Fitting a minibinder to an anti-sigma factor antagonist

How do you cover a greasy patch that has positive charges on either side of it? That is the problem posed by this anti-sigma factor antagonist from Nitrospirota. A binder has to shield leucine, valine, isoleucine and methionine side chains from water while also accommodating the arginines and lysines around them. All structures and binding outcomes here are computed, and none has been measured.

The target sequence is: MQVSERQEGDATIVKLEGRFDFANRRVFKDTIDRVQSSSSQRVILDLEGVSFVDSSALGLLVIAHQQFKTRQQRLSLAHPQPYVRQVLELANVPKMIPVYSTVREAVAAAGEAMTAVR

The starting design, a 90-residue minibinder, is: QNPPVKKLKIYIKILIEAMFFEIIDYANGDESLESVLSNMDKLIEALKEFYESFIEEDSDIDEEEAKSLFKEALSTMKELYKKLEKKKNQ

Predicted structure:
Amino acid sequence: MQVSERQEGDATIVKLEGRFDFANRRVFKDTIDRVQSSSSQRVILDLEGVSFVDSSALGLLVIAHQQFKTRQQRLSLAHPQPYVRQVLELANVPKMIPVYSTVREAVAAAGEAMTAVR
Amino acid sequence: QNPPVKKLKIYIKILIEAMFFEIIDYANGDESLESVLSNMDKLIEALKEFYESFIEEDSDIDEEEAKSLFKEALSTMKELYKKLEKKKNQ
Repeated sequence: MQVSERQEGDATIVKLEGRFDFANRRVFKDTIDRVQSSSSQRVILDLEGVSFVDSSALGLLVIAHQQFKTRQQRLSLAHPQPYVRQVLELANVPKMIPVYSTVREAVAAAGEAMTAVR
Repeated sequence: QNPPVKKLKIYIKILIEAMFFEIIDYANGDESLESVLSNMDKLIEALKEFYESFIEEDSDIDEEEAKSLFKEALSTMKELYKKLEKKKNQ
């Protein structure tokens, strides 16, 4: 699994490419720890390049959500392909972690939420 | 059958599997004991958060069944945590 990072507005976009599964647990865990130590209050996982997820990946998403929440950072997911989207829905991930169709929507929604609170 | 209870059962299964995946990471030497215990604690907190959100939903929830499932899952996850935590003291 390949990982790349970029900044869009006040959000850090983490792009995952390939298989998000048990074999790639360490790559994901190291990425989350690195991103958490940055100053970004918002983290968006871009799932466009993710071809497969397993139950290990679902558990890692739950752990990451709690990890960011503890530091008052927000995790959201963007652009899951149809198969991955179905897995997330069946696992009830969207109930706890916001899921957007595109990265642009995820960035816009987080920005609007911050503005609306004011 | 109670559809909201099915959702709780699915989420519990994901969390308990995640507990075992963390234990495997420790056993394989891929994660420290402290890191694994911290992640298992996050999974326990995730169970509490999901359950509270689940109960607050406006639906015909079988609350007695949901509470029983929650208590059983919490007990299981805390027992797994305690078993692994004993390694810290050895």

The binder meets the target mainly through two helices. Its Tyr11, Ile14, Leu15 and Leu43 cover the nonpolar middle, with acidic residues facing the flanks. A script picks the mutations, all in the binder, and each variant is built on and compared with the current lead, the best design so far.

How is predicted binding affected by E22D + L43T? Very negatively. In the starting design, the binder's Glu22 forms salt bridges with the target's Arg25 and Lys29, and both Glu22 and Leu43 rest against target Ile63. The variant has no reliable modelled placement. Shorter reach and less nonpolar surface are plausible causes, but their effects can't be separated.

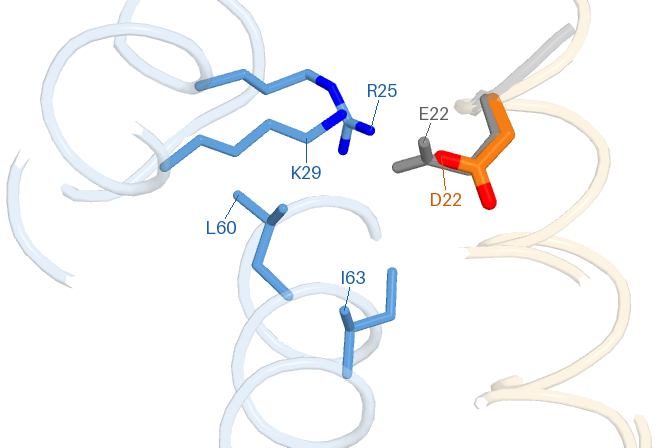
E22D, overlaid on the earlier design's pose near target Arg25, Lys29 and Ile63, with the old side chain gray, the new one orange and target residues blue. Throughout, dashed lines are the polar contacts of just the one model drawn; the discussion ignores those that don't recur across predictions.

Does Y11Q + F54W gain or lose predicted affinity? It loses affinity. The binder's Tyr11 lies against target Val62 and Met96, whereas glutamine only grazes the area, and position 54 stays marginal as tryptophan. Binder Lys7 also loses its hold on target Asn92. Removing a ring from a nonpolar patch is the likelier culprit.

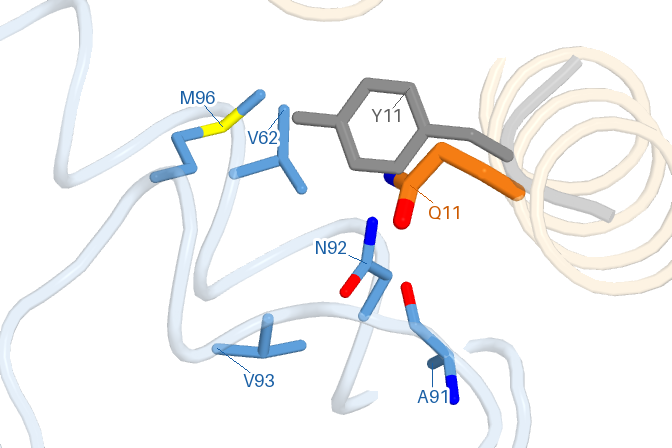
Y11Q beside target Val62, Ala91, Asn92 and Met96.

Does S53D make the binder bind better? No, it is predicted to bind worse. An acid near target Lys95 sounds attractive, but the binder's Ser53 already hydrogen-bonds to that lysine, and aspartate makes no lasting contact. It probably pays for the lost bond without getting a salt bridge back.

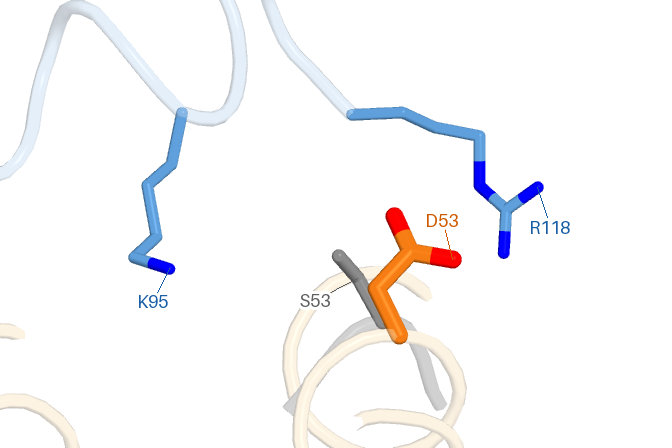
S53D with target Lys95 and Arg118.

Would E49D + S53I be worth keeping? Yes, predicted binding improves, and this becomes the current lead. Though shorter than glutamate, the binder's Asp49 keeps the hydrogen bond to target Gln66 and the salt bridge to Lys69. Ile53 trades serine's hydrogen bond for nonpolar contact with target Met96. Either mutation could be responsible.

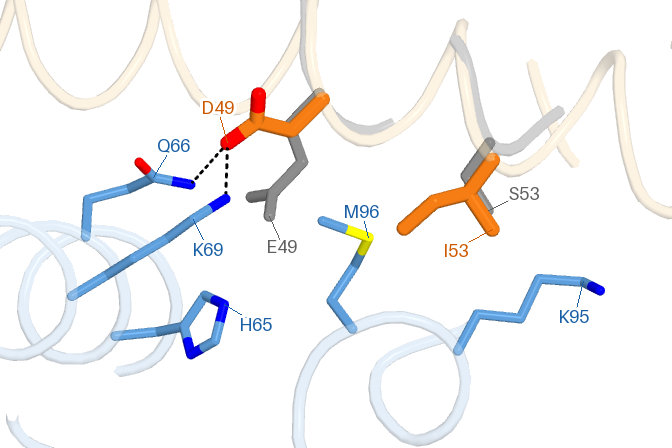
E49D + S53I with target Gln66, Lys69, Lys95 and Met96.

What does I14V do to predicted binding? It helps, and the mutation joins the current lead. Valine keeps isoleucine's contact with target Leu58 but gives up Ala91, while binder Ala18 now meets target Gly59. Trimming one carbon may let the helix settle closer.

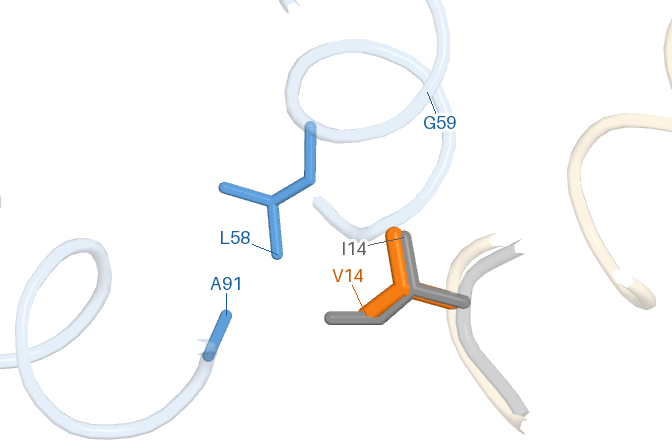
I14V with target Leu58, Gly59 and Ala91.

Is affinity expected to rise or fall with K42N? It falls sharply. The binder's Lys42 lies along target Gln66 and Gln67, and asparagine reaches only Gln66. No salt bridge is involved, which suggests that lysine's long chain is useful here as a contact surface.

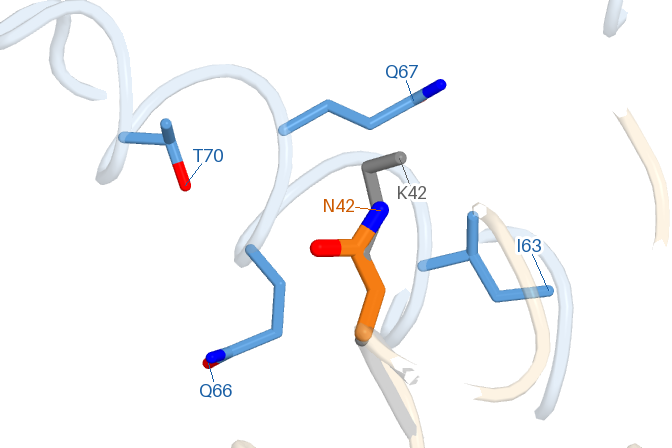
K42N near target Gln66 and Gln67.

Does S38R strengthen binding? No, the prediction is far worse. Neither serine nor arginine makes a persistent contact with the target, although elsewhere binder Ile10 comes away from target Leu90. Adding positive charge against a basic site may hurt, but the contacts don't explain so large a drop.

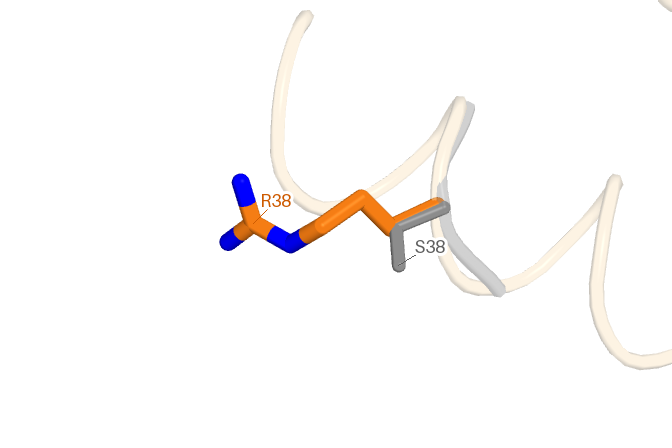
S38R, with no target residue close enough to draw.

If L15Y + D30N + E31Q were adopted, would binding benefit? No, it is predicted to decline steeply. Tyrosine still touches target Val62, as leucine does. In the binder's loop, however, position 30 loses its backbone hydrogen bond to target Arg26, and Gln31 replaces salt bridges to Arg26 and Lys29 with a hydrogen bond and some packing at Lys29. Binder Lys7 and Ile10 lose contacts too, so neutralizing the loop may be only part of the trouble.

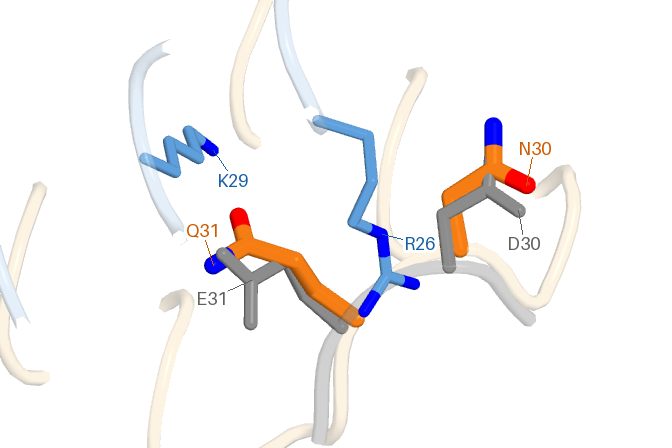
D30N + E31Q facing target Arg26 and Lys29.

How does modelled binding respond to I24M + D25P + D49N? Negatively. The binder's Met24 makes firmer contact with target Phe22, and Pro25 touches Phe22 and Arg25. But Asp25's salt bridges to target Arg25 and Lys29 vanish, and Asn49 only brushes Gln66 and Lys69. The extra packing apparently can't cover these losses, and proline may also strain the helix.

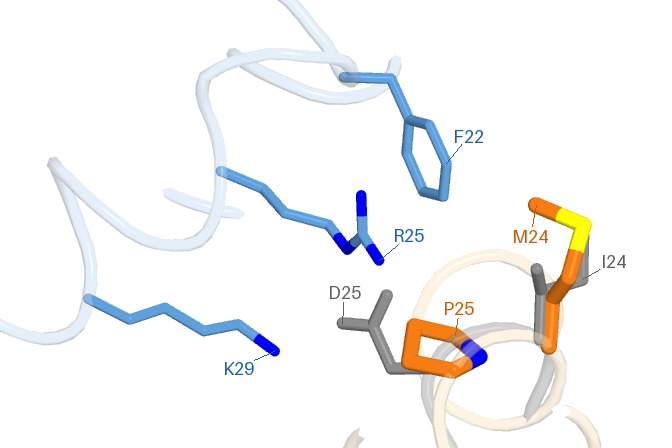
I24M + D25P near target Phe22, Arg25 and Lys29.

Does A46I + F50L gain or lose affinity? It is predicted to lose a great deal. In the current lead, binder Ala46 sits against target Gln66, and Phe50 spans target Asn92, Lys95 and Met96. The variant yields no trustworthy complex. Crowding at the first position and a missing ring at the second could both contribute.

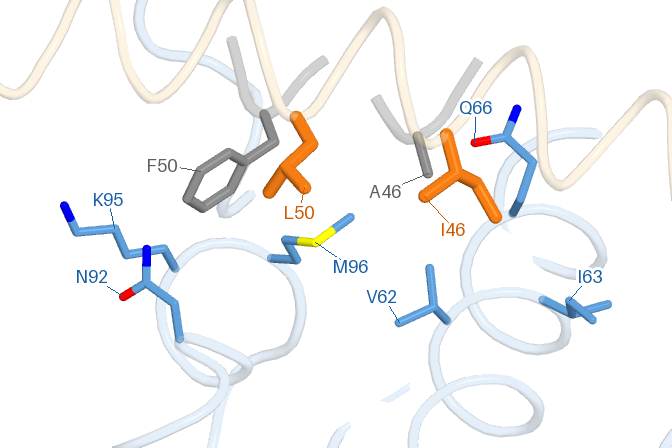
A46I + F50L with target Gln66, Asn92, Lys95 and Met96.

Does Y11R + E57Q bind better? No, it is expected to bind much worse, and how it would dock is uncertain. The mutations put a charge where binder Tyr11 covers target Val62 and Met96, and remove the acid that pairs with target Lys95. Both look chemically unfavorable.

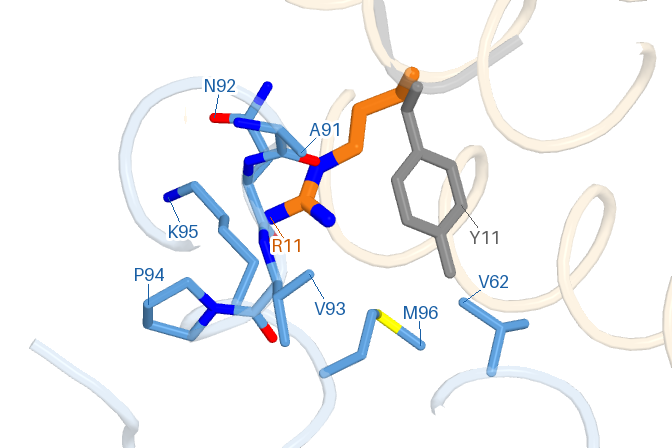
Y11R, overlaid on the earlier design's pose near target Val62, Lys95 and Met96.

Would E45Q be worth keeping? No, predicted binding declines sharply. Glutamate and glutamine alike only skim target Gln66, so the contacts offer no explanation.

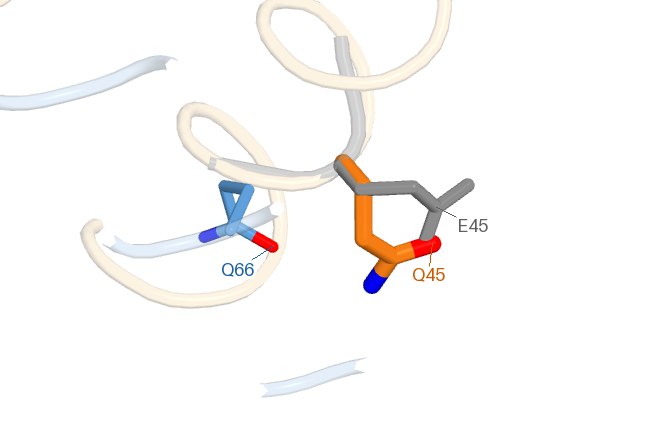
E45Q beside target Gln66.

How is predicted binding affected by N39D? Very negatively. Aspartate keeps asparagine's contact with target Ile63 and adds a salt bridge to Lys29. Meanwhile, target Arg25 loses binder Glu22 as a partner and picks up Asp30. A new salt bridge evidently guarantees nothing, and this reshuffling doesn't clearly account for the loss.

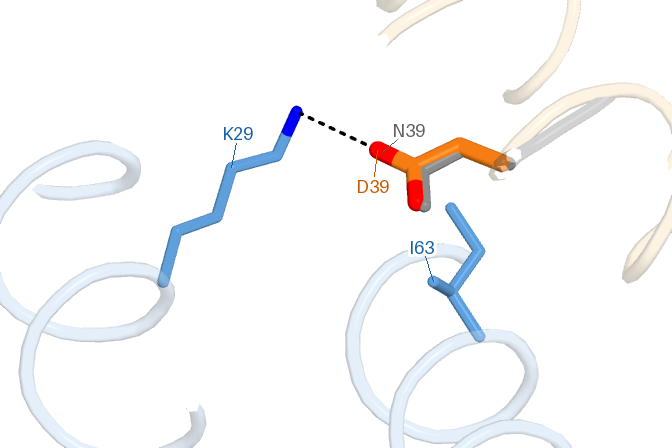
N39D with target Lys29 and Ile63.

Does Y11F + N39D + E45Q gain or lose predicted affinity? It gains, and all three mutations enter the current lead. The binder's Phe11 covers target Val62 and Met96 as tyrosine does, Asp39 pairs with target Lys29, and Gln45 stays peripheral. Binder Ala18 and Ile53 lose their contacts with target Gly59 and Met96. Dropping a hydroxyl may suit the greasy patch, but Y11F is never tried alone. Since the other two mutations each fare badly by themselves, context seems to matter greatly.

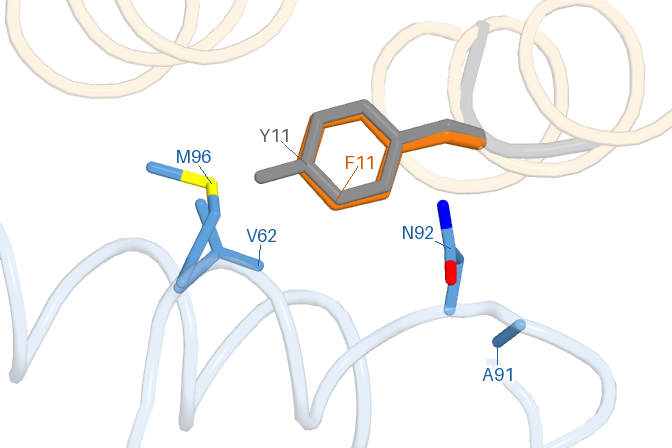
Y11F with target Val62, Ala91, Asn92 and Met96.

Does V14A + L15E + I53V improve binding? No, the prediction is far worse, with no dependable docked structure. The binder's Val14 and Leu15 cover target Leu58 and Val62, while Ile53 by now only brushes target Lys95. Shrinking one central side chain and charging its neighbor probably spoils the nonpolar core.

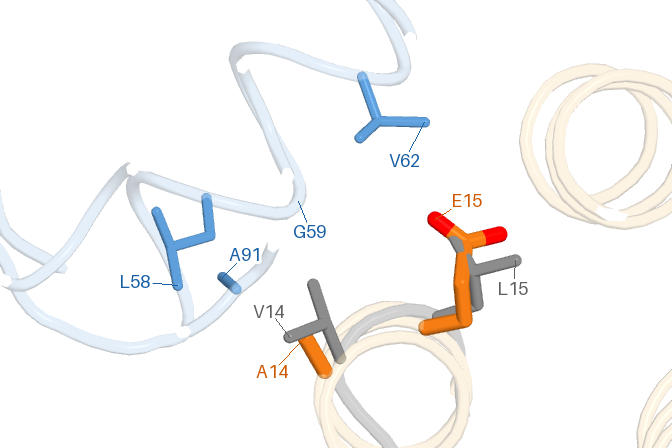
V14A + L15E with target Leu58, Gly59, Val62 and Ala91.

Is L8A + K42N worth adopting? No, modelled binding declines. The binder's Leu8 has no regular target contact, and alanine only grazes target Asn92. Asn42 again falls short of target Gln67, consistent with a need for length there.

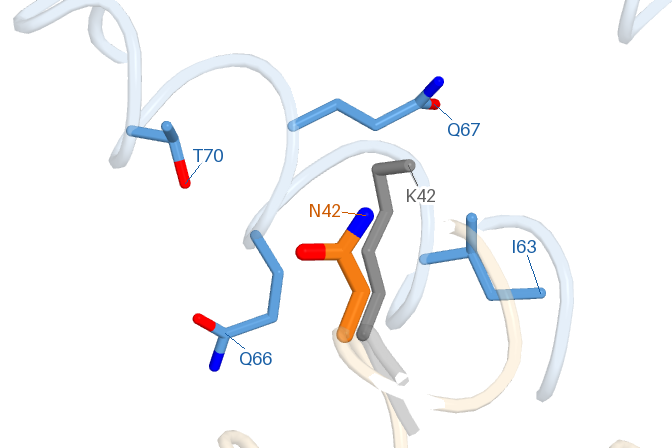
K42N with target Ile63, Gln66, Gln67 and Thr70.

What does F21Q + A46L do to predicted binding? It harms it badly, leaving no credible binding arrangement. The binder loses the ring that rests on target Phe22 and Ser56, and gains bulk where Ala46 meets target Gln66. Either could be enough to unseat it.

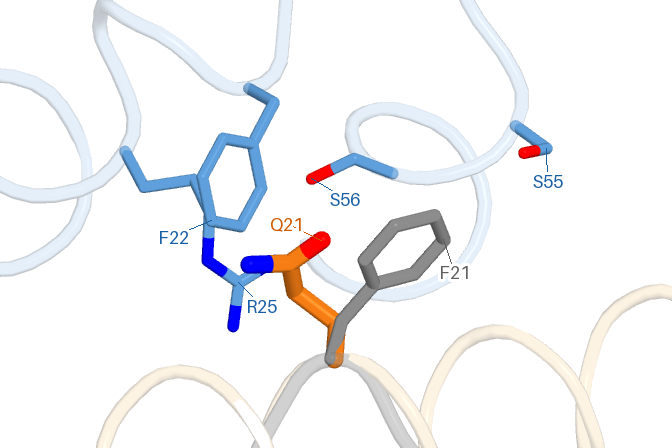
F21Q, overlaid on the earlier design's pose near target Phe22, Arg25, Ser55 and Ser56.

Is F11I + F21T + D25T expected to gain or lose affinity? It loses affinity. The binder's Ile11 gives up target Val62 and Met96, Thr21 keeps Phe22 but not Ser56, and Thr25 touches Phe22 and Arg25 without aspartate's salt bridges. Binder Glu17 also loses its hydrogen bond to target Ser55. New contacts along the second helix apparently don't make up for two rings and a charge.

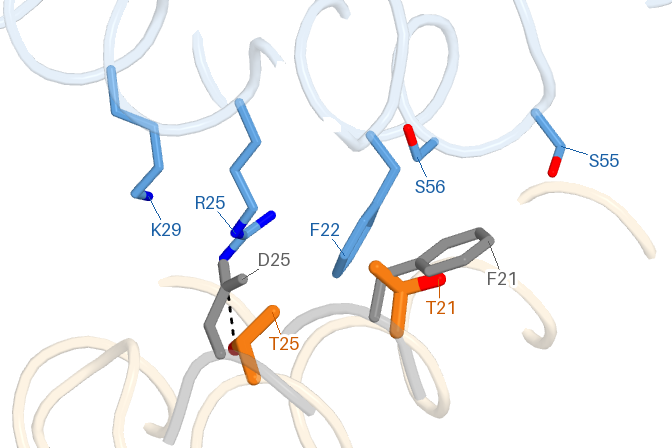
F21T + D25T with target Phe22, Arg25, Lys29, Ser55 and Ser56.

Does A46G make the binder bind better? No, predicted binding stays about the same, and the current lead stands. Glycine loosens alanine's contact with target Gln66, while binder Ile10 and Lys42 pick up target Ala91 and Ile63. The methyl group seems dispensable.

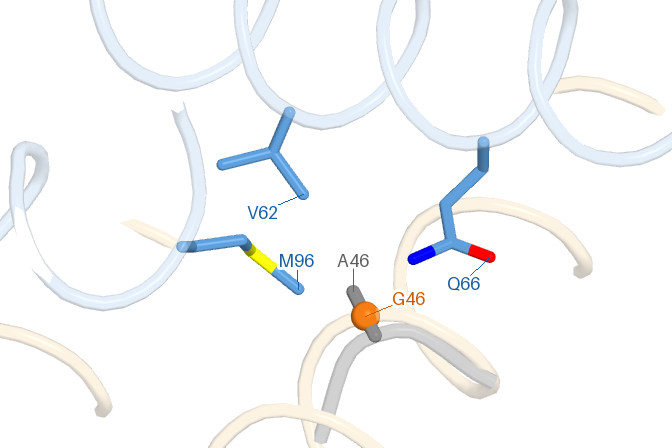
A46G near target Val62, Gln66 and Met96.

The best design overall carries Y11F + I14V + N39D + E45Q + E49D + S53I. It is predicted to bind far better than the starting design, and its interface is modelled with confidence.

Its sequence is: QNPPVKKLKIFIKVLIEAMFFEIIDYANGDESLESVLSDMDKLIQALKDFYEIFIEEDSDIDEEEAKSLFKEALSTMKELYKKLEKKKNQ

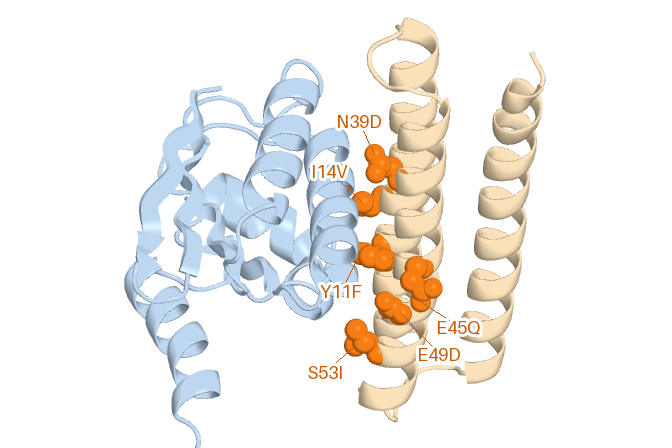
The final complex, with the target pale blue, the binder pale orange and side chains that differ from the start as orange spheres.

So what does this target want? The predictions favor a closely fitted nonpolar center. The binder's Phe11 covers target Val62 and Met96, Val14 suits Leu58 better than isoleucine does, and Leu15 and Leu43 cover Val62 and Ile63. Rings at binder positions 21 and 50 extend that surface to target Phe22 and Met96. Along the target's Gln66 and Gln67, the predictions favor a long side chain at binder position 42 and a small one at 46.

Around the edge, they favor acids: binder Glu22, Asp25 and Glu31 for the target's Arg25, Arg26 and Lys29 cluster, Asp49 for Lys69, and Glu57 for Lys95. Much of this evidence comes from combined mutations, so individual roles remain inferences. The changes to avoid are polar or charged side chains in the center, bulk at position 46, and removal of acids that already have partners. Extra acids need care too, since aspartate is predicted to hurt at position 53, and at 39 it appears in a better design only alongside other mutations.